A nanobody against a LysR family transcriptional regulator

The surface this nanobody covered, on a LysR family transcriptional regulator from Hyphomicrobiales, had two parts. One was a helical patch of aromatic and aliphatic side chains edged with charges, and the other was a strand with exposed backbone, flanked by proline-containing loops. All structures and binding effects described here were computed, and experiments would be needed to confirm them.

Target sequence: MNDQHTEEADVGEKHRDGLFVRVYFGDGRHVGPGMIDLLETIRAERSILSAAKKMGMSYRRAWLLIDEVGRNFREPVVETYPGRRGHGTDLTAFGERLIALFRAIEAKSAAATAQETAELRAALATEPVGGMDAPPATAKSAAKNASRRSGAR

Starting nanobody: QVQLQESGGGLVQAGGSLRLSCTTSGFTSGIFAISWFRQAPGEEREFVGAIAWQEDWTMYADSVKGRFTISRDNAKNTFYLQMNSLKTEDTAVYYCAAVFTPTTSRDHYKYWGQGTQVTVSS

Modelled complex:
């Protein structure tokens, strides 16, 4: 599968803080945080439709994300059962394990790169650059901000 | 127990149309989707298209998109595969199948009909 299904939740997100982790398997298959967020929400809502609504995505998009996992892995991540207390969609054992693995990867990655991330954060300009003002002296503006920050602190 | 029965197969000329039916019976609570698969001689079953049980949302394999349409009649527990602009490569046994999870992977489908033959002549 190509990456068109992973773009919508991740690329358009504003005010995201920290690492964004996506695991690629070398043949176009991948797992990212949007899929894991959906599975966790399904666990809480016990309904794919309700989970999709809570996450602001269509039922169709939720269906496609879950199908993508089914094509990537040999076991389903959710199942429904005839005659369950009814409204029920549950995670499978594999679905729970997939969540646990991905969240562990995120936590370990964040811990292992905390110093580098802090250095990047310390190097941020005081304010974002305006879009239409793409000035030829952008390096001068960044240097001015960095000089002022280091001098004052 | 879910039971599925296909009908409507037959011989049709290239460029023609055919409508397949899939009637569901037995215990259908919890079905997530009804899907169509096809199997050409010497090939494995391949996904053709699906319709979600709780919404009339559909999806299709690229090879049939724009030519095939899946619809349903909830009053009759029947699902249809309308096949237009048929090509000789559409010749196959067509199966409907039910699944209890969102998937296009045939490995996750546990309930299958007997199949109906579609033959497209040039």
């Amino acid at each position: 599968m190509n990456d068109q299904h992973t773009e919508e939740a991740d690329v358009g997100e504003k005010h995201r803080d920290g690492l964004f982790v996506r695991v690629y398997f070398g043949d176009g298959r991948h797992v990212g945080p949007g899929m894991i967020d959906l599975l966790e929400t399904i666990r809480a809502e016990r309904s794919i439709l309700s989970a999709a609504k809570k996450m602001g995505m269509s039922y169709r998009r939720a269906w496609l994300l879950i199908d993508e996992v089914g094509r990537n892995f040999r076991e389903p991540v959710v199942e429904t059962y005839p005659g369950r207390r009814g409204h029920g969609t549950d995670l499978t054992a594999f679905g729970e394990r997939l969540i646990a693995l991905f969240r562990a990867i995120e936590a370990k990655s964040a811990a292992a790169t905390a110093q580098e991330t802090a250095e990047l954060r310390a190097a941020l300009a005081t304010e974002p650059v305006g879009g239409m003002d793409a000035p030829p002296a952008t390096a001068k503006s960044a240097a001015k901000n960095a000089s002022r920050r280091s001098g004052a602190r | 127990q879910v039971q599925l029965q296909e009908s409507g197969g037959g011989l049709v000329q290239a460029g023609g149309s055919l409508r397949l039916s899939c009637t569901t019976s037995g215990f259908t609570s919890g079905i997530f989707a009804i899907s169509w698969f096809r199997q050409a001689p010497g090939e494995e079953r391949e996904f053709v298209g699906a319709i979600a049980w709780q919404e009339d949302w559909t999806m299709y394999a690229d090879s049939v998109k724009g030519r095939f349409t899946i619809s349903r009649d909830n009053a009759k527990n029947t699902f249809y595969l309308q096949m237009n602009s048929l090509k000789t490569e559409d010749t196959a046994v067509y199966y409907c199948a039910a699944v209890f999870t969102p998937t296009t992977s045939r490995d996750h489908y546990k309930y299958w009909g007997q199949g109906t033959q579609v033959t497209v002549s040039s």

Numbering is sequential along each chain and follows no antibody scheme. In the starting model, binder Phe32 of CDR1, Trp57 and Met59 of CDR2, and Pro102 of CDR3 surrounded target Trp63 on the helical patch. Binder Phe100 and Thr101 lay along the strand, while Phe27 and Ser29 rested on target Pro82.

Trial 1 combined p.Pro102Trp and p.Thr103Asp, a predicted regression from the running best, then the starting design. Binder Pro102 had nestled among target Ile48, Trp63 and Ile66, while binder Thr103 only grazed target Trp63 and Asp67. The variant could not be placed reliably. An indole may have been too large for the proline's niche, or the new carboxylate may have repelled Asp67.

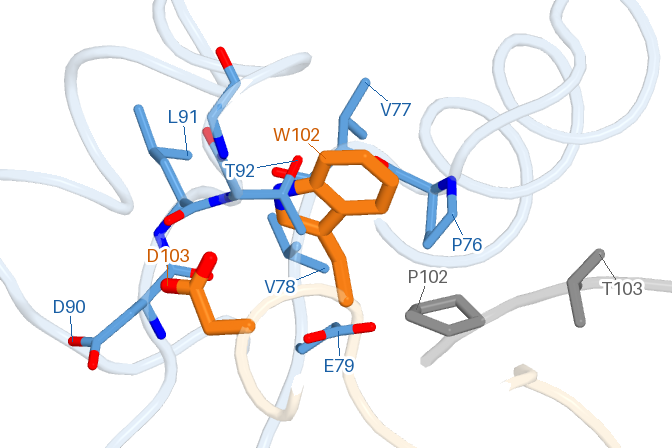
The p.Pro102Trp and p.Thr103Asp variant is laid onto the earlier pose near target Val78, Glu79 and Asp90, with old side chains gray, new ones orange and target residues blue. Each close-up shows one of several predicted models, with close polar atoms joined by dashes; the discussion ignores those that don't recur across predictions.

In trial 2, p.Thr101Met with p.Pro102Trp made the modelled interaction weaker than that of the running best. Binder Thr101 had touched target Pro76 and Val78 and hydrogen-bonded to the Val78 backbone. No dependable pose emerged, and the cost of losing that hydroxyl could not be separated from that of replacing the proline.

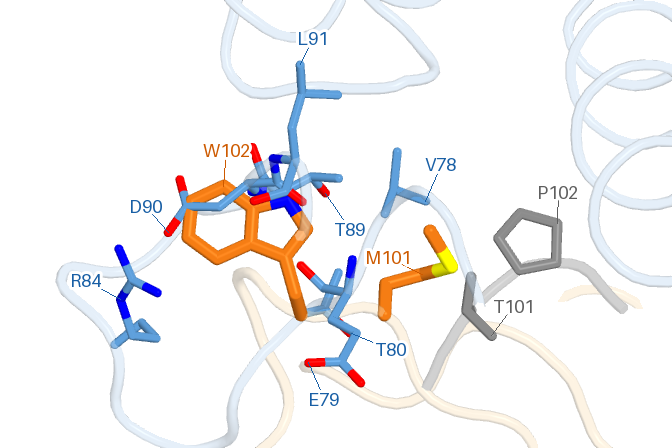
The p.Thr101Met and p.Pro102Trp variant is laid onto the earlier pose near target Val78, Glu79 and Thr80.

The computed verdict on trial 3, p.His108Gly, was reduced binding. This CDR3 histidine had lain against target Gly70, Glu75 and Pro76, where the helix gives way to a loop. The new contacts were uncertain, but glycine presumably gave up that packing and loosened CDR3.

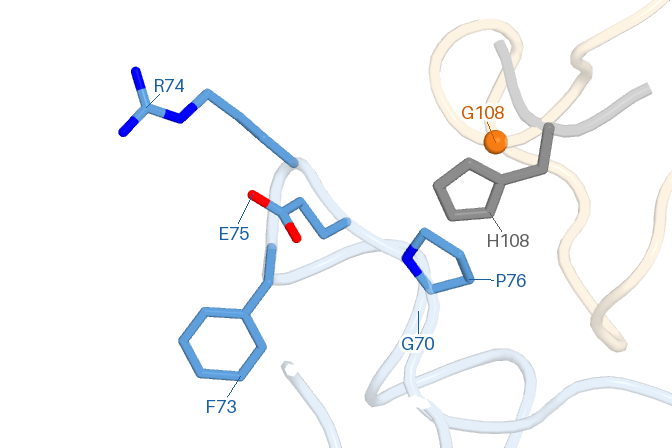
The p.His108Gly change is shown with target Gly70, Glu75 and Pro76.

The expected effect of p.His108Trp, in trial 4, was weaker binding, with no clear placement on the target. Since both removing and enlarging the ring did worse, the space beside target Gly70 and Pro76 seemed to suit something of histidine's size or polarity.

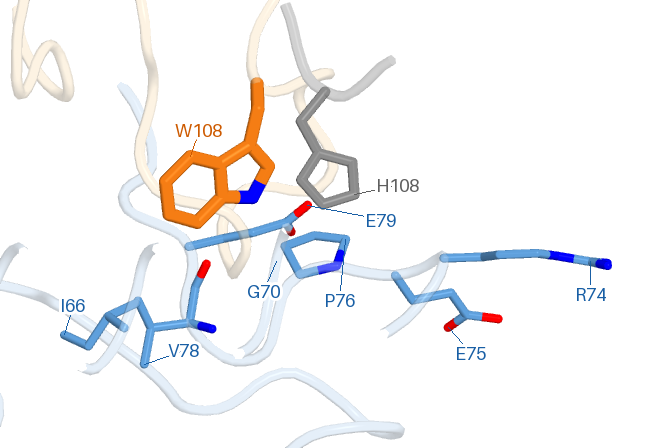
The p.His108Trp variant is laid onto the earlier pose near target Gly70, Glu75 and Pro76.

Trial 5 brought p.Phe32Arg and p.Ala33Leu into CDR1 and was predicted to fall behind the running best. Binder Phe32 had contacted target Ile48, Tyr59 and Trp63, and binder Ala33 had just brushed Trp63. The pose was unresolved, but a charge in that hydrophobic patch and crowding by the leucine were both plausible costs.

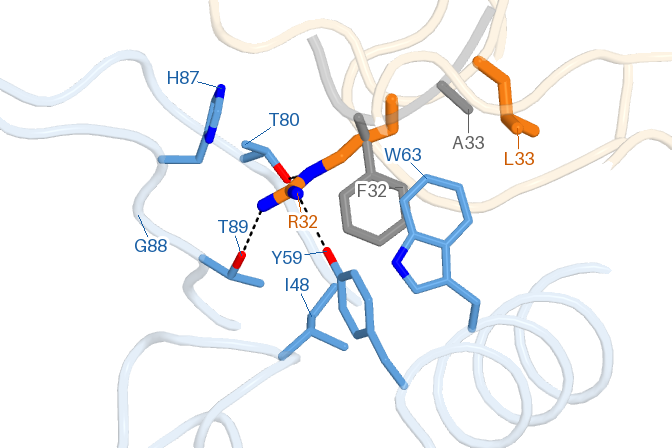
The p.Phe32Arg and p.Ala33Leu changes are shown with target Ile48, Tyr59 and Trp63.

Relative to the running best, p.Phe100Val in trial 6 weakened the computed interaction. Binder Phe100 had paired its backbone with that of target Thr80 and packed against Pro82. Valine has the same backbone groups, so its shorter reach may have been responsible, although there was no trustworthy pose to check.

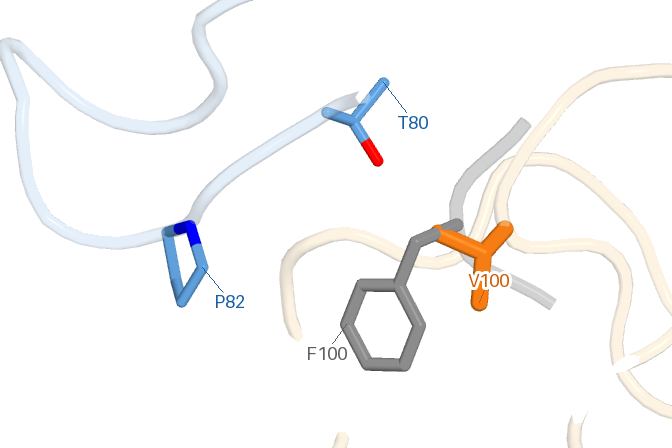
The p.Phe100Val change is shown with target Thr80 and Pro82.

In trial 7, the verdict on p.Phe32Val with p.Phe100Tyr was greatly improved predicted binding. Binder Val32 kept target Trp63 and traded Ile48 and Tyr59 for Thr80. Binder Tyr100 kept the hydrogen bonds to target Thr80 and covered Tyr81 as well as Pro82. Elsewhere, binder Gln54 reached target Tyr59, while binder Met59 left target Leu64. A smaller hydrophobe on the helical patch and broader aromatic packing on the strand may both have helped, but neither was isolated. Both changes were carried forward.

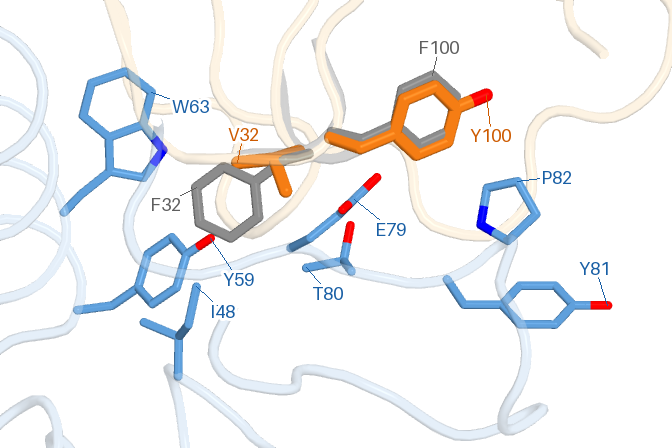
The p.Phe32Val and p.Phe100Tyr changes are shown with target Trp63, Thr80, Tyr81 and Pro82.

The expected effect of p.Phe27Trp with p.Thr103Arg, in trial 8, was much weaker binding. Binder Phe27, in CDR1, had rested on target Tyr81 and Pro82, and binder Thr103 had sat at the fringe of target Trp63 and Asp67. Both replacements added bulk, but without a credible pose, crowding remained a guess.

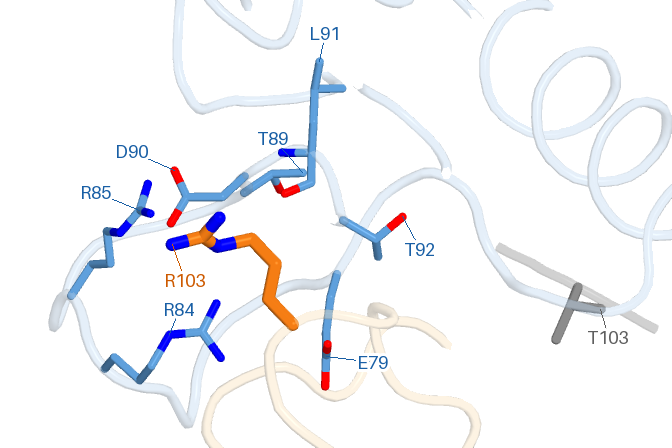
The variant carrying p.Thr103Arg is laid onto the earlier pose near target Glu79, Arg84 and Asp90.

Trial 9 made the single change p.Thr103Ser, a predicted improvement on the running best. Like threonine, serine only skimmed target Trp63 and Asp67, so the local contacts did not explain the gain. A salt bridge appeared between binder Lys110 and target Glu79, perhaps because losing the methyl group let CDR3 settle differently. The serine was kept.

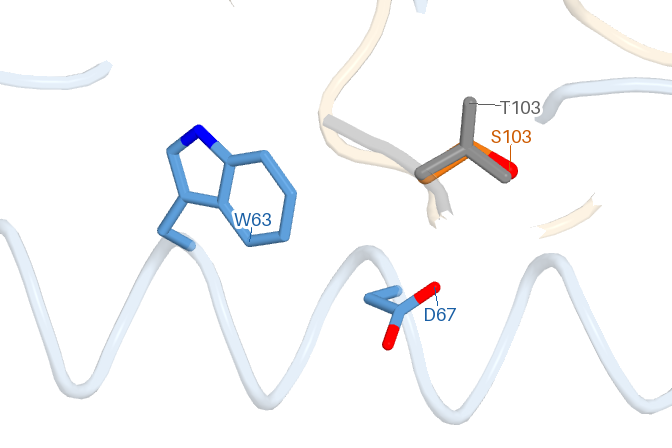
The p.Thr103Ser change is shown with target Trp63 and Asp67.

In trial 10, p.Thr104Gly made the modelled interaction far weaker than that of the running best. Binder Thr104 had packed against target Trp63 and Asp67, hydrogen-bonding to the aspartate through both backbone and hydroxyl. The variant found no convincing position, probably because glycine removed the hydroxyl and made CDR3 more mobile.

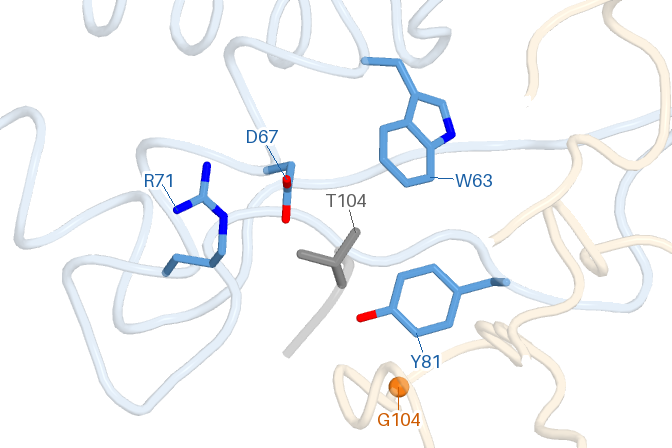
The p.Thr104Gly variant is laid onto the earlier pose near target Trp63, Asp67 and Arg71.

The computed verdict on trial 11, p.Trp57Phe with p.Met59Ile in CDR2, was improved binding. The smaller ring stayed on target Arg60 and Trp63 and exchanged Leu64 for Tyr59. Isoleucine covered target Trp63 and Leu64, as methionine had in the running best, and the backbone of binder Thr58 regained a starting hydrogen bond to target Arg60. More compact hydrophobes may have seated this segment better against the helix. Both changes were carried forward.

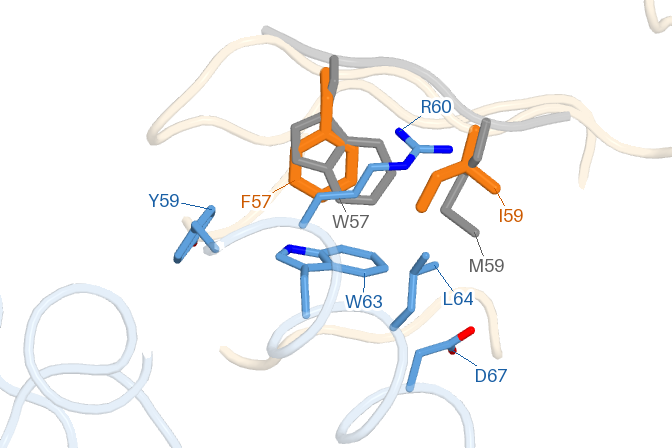
The p.Trp57Phe and p.Met59Ile changes are shown with target Tyr59, Arg60, Trp63 and Leu64.

The predicted effect of p.Thr101Ser with p.His108Gly, in trial 12, was much weaker binding. Binder Thr101 and His108 had both touched target Pro76, and had hydrogen-bonded to the backbones of target Val78 and Arg74 respectively. The nanobody now adopted a different pose, with its Ser101 bonded to target Glu106 and its Gly108 making no lasting contact. This suggested that the grip around Pro76 helped set the orientation.

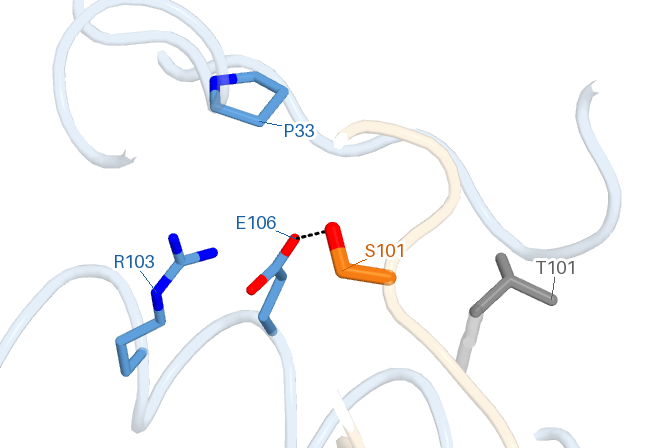
The p.Thr101Ser change is shown near target Pro33, Arg103 and Glu106, with the old binder laid onto the new pose.

Trial 13 introduced p.Val32Phe and p.Ser103Thr, a computed regression from the running best. The phenylalanine reached target Ile48 and Thr89 and made a backbone hydrogen bond to Trp63, against which binder Ala33 now packed. The threonine remained peripheral. However, the bond from binder Thr58 to target Arg60 and the bridge from binder Lys110 to target Glu79 disappeared, losses that apparently outweighed the local gains.

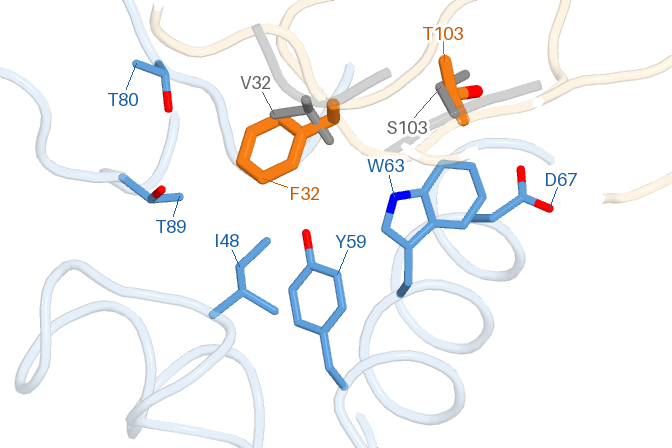
The p.Val32Phe and p.Ser103Thr changes are shown with target Ile48, Trp63, Asp67 and Thr89.

Relative to the running best, p.Ile59Val with p.Pro102Trp in trial 14 made the predicted interaction far weaker. Binder Ile59 had covered target Trp63 and Leu64, and binder Pro102 had filled its hydrophobic niche. As with every variant bearing this tryptophan, no reliable pose emerged. That made it the likelier cause, although it was never tested alone.

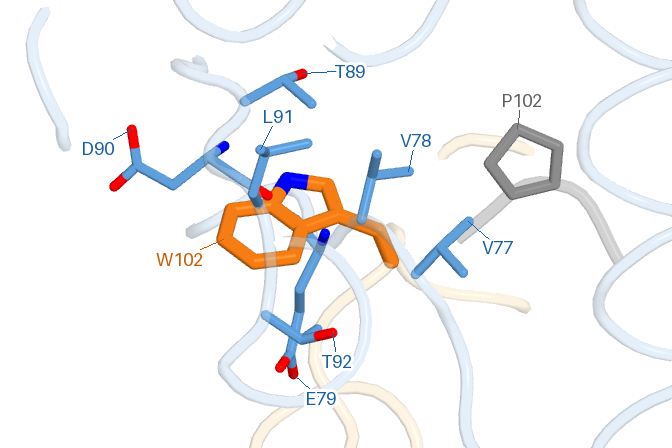
The variant carrying p.Pro102Trp is laid onto the earlier pose near target Val78, Glu79 and Thr89.

In trial 15, the verdict on p.Phe57Tyr with p.Tyr100Ala was reduced predicted binding. Binder Tyr57 kept the phenylalanine's partners, while Ala100 retained backbone pairing with target Thr80 but lost Pro82. Binder Val32 shifted from target Trp63 to Thr80, and binder Gln54 and Thr58 let go of target Tyr59 and Arg60. A new bond from binder His108 to the backbone of target Phe73 apparently could not compensate.

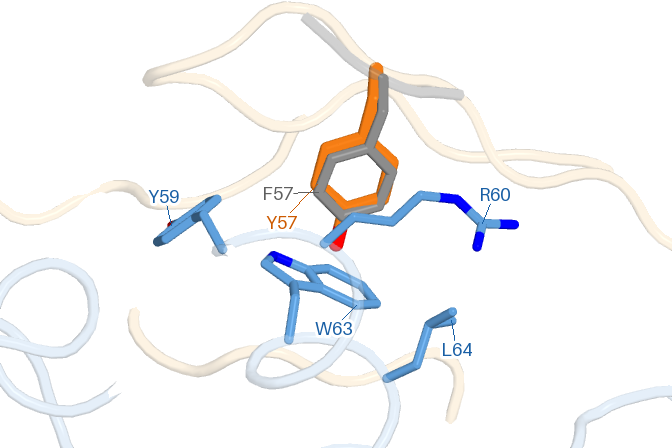
The p.Phe57Tyr change is shown with target Tyr59, Arg60 and Trp63.

With p.Phe57Asn and p.Thr101Asp, in trial 16, binding was expected to become much weaker. Binder Phe57 had covered target Tyr59, Arg60 and Trp63, a surface that a small amide would struggle to span. Aspartate, unlike binder Thr101, had no hydroxyl to offer the backbone of target Val78. Either loss could have explained why no definite pose was found.

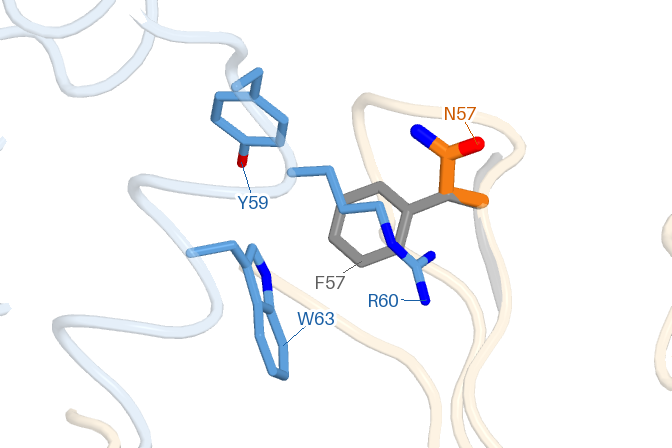
The variant carrying p.Phe57Asn is laid onto the earlier pose near target Tyr59, Arg60 and Trp63.

Trial 17 paired p.Gly30Ser with p.Tyr100Lys, with essentially no predicted difference from the running best. Binder Ser30, in CDR1, packed against target Thr80, Tyr81 and Pro82, which glycine had hardly reached. Binder Lys100 kept the backbone pairing, lost target Pro82 and formed a salt bridge with Glu79, while binder Lys110 lost its own. Binder Ser29, Val32 and His108 also picked up contacts, but gains and losses seemed to cancel. Neither change was kept.

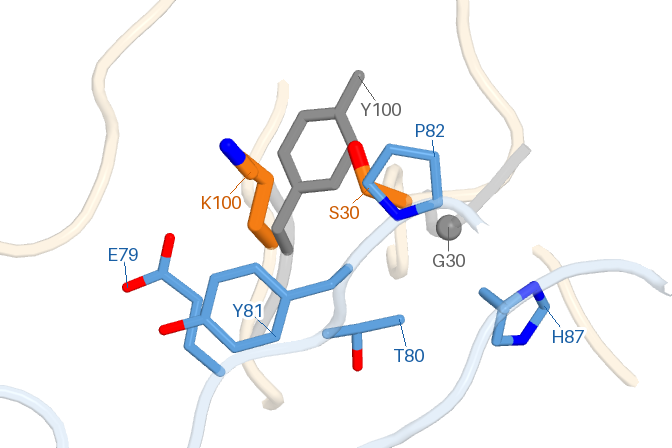
The p.Gly30Ser and p.Tyr100Lys changes are shown with target Glu79, Thr80, Tyr81 and Pro82.

In trial 18, p.Gly30Arg with p.Ile59Val left the modelled interaction about as strong as that of the running best. Binder Arg30 hydrogen-bonded to target Thr80 and packed along Thr80, Tyr81 and Pro82, whereas the shorter binder Val59 scarcely reached target Trp63 and Leu64. Binder Ala52, Tyr100 and His108 gained contacts too, but thinner packing on the helix may have offset them. Neither change was kept.

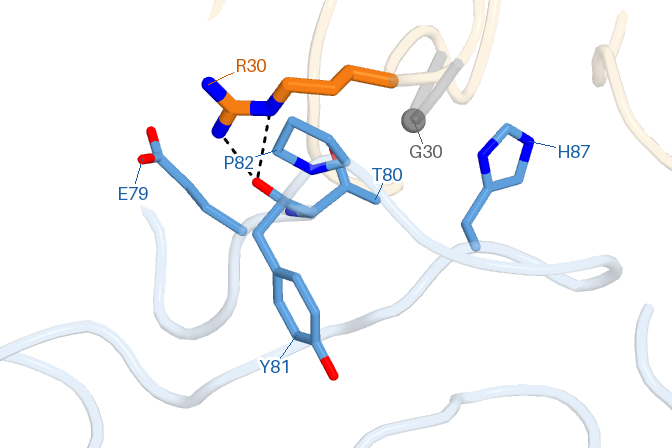
The p.Gly30Arg change is shown with target Thr80, Tyr81 and Pro82.

The overall best was the design from trial 11, carrying p.Phe32Val, p.Trp57Phe, p.Met59Ile, p.Phe100Tyr and p.Thr103Ser. It was predicted to bind far better than the start, with a confidently modelled interface.

Final nanobody: QVQLQESGGGLVQAGGSLRLSCTTSGFTSGIVAISWFRQAPGEEREFVGAIAWQEDFTIYADSVKGRFTISRDNAKNTFYLQMNSLKTEDTAVYYCAAVYTPSTSRDHYKYWGQGTQVTVSS

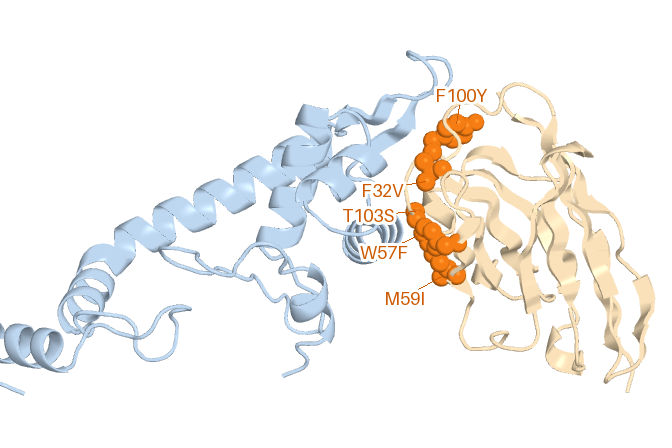
The whole final complex is shown with the target pale blue, the binder pale orange and side chains that differ from the start as orange spheres.

On the helical patch, the predictions favored compact hydrophobic side chains around target Trp63: binder Val32, Phe57, Ile59 and Pro102, with binder Thr104 hydrogen-bonding to target Asp67. Along the strand, they favored backbone pairing with target Thr80 from a residue with some reach at binder position 100, where tyrosine served and lysine was tolerated alongside a second change. They also favored binder Thr101 and His108 around target Pro76, and a small serine at binder position 103, while position 30 accepted larger residues without net gain.

The predictions argued against glycine at binder positions 104 and 108, tryptophan at 108 and short side chains at 100. With less certainty, because the changes came in pairs, they also disfavored tryptophan at 102, charges at 32, 101 or 103, and loss of the aromatic ring at 57.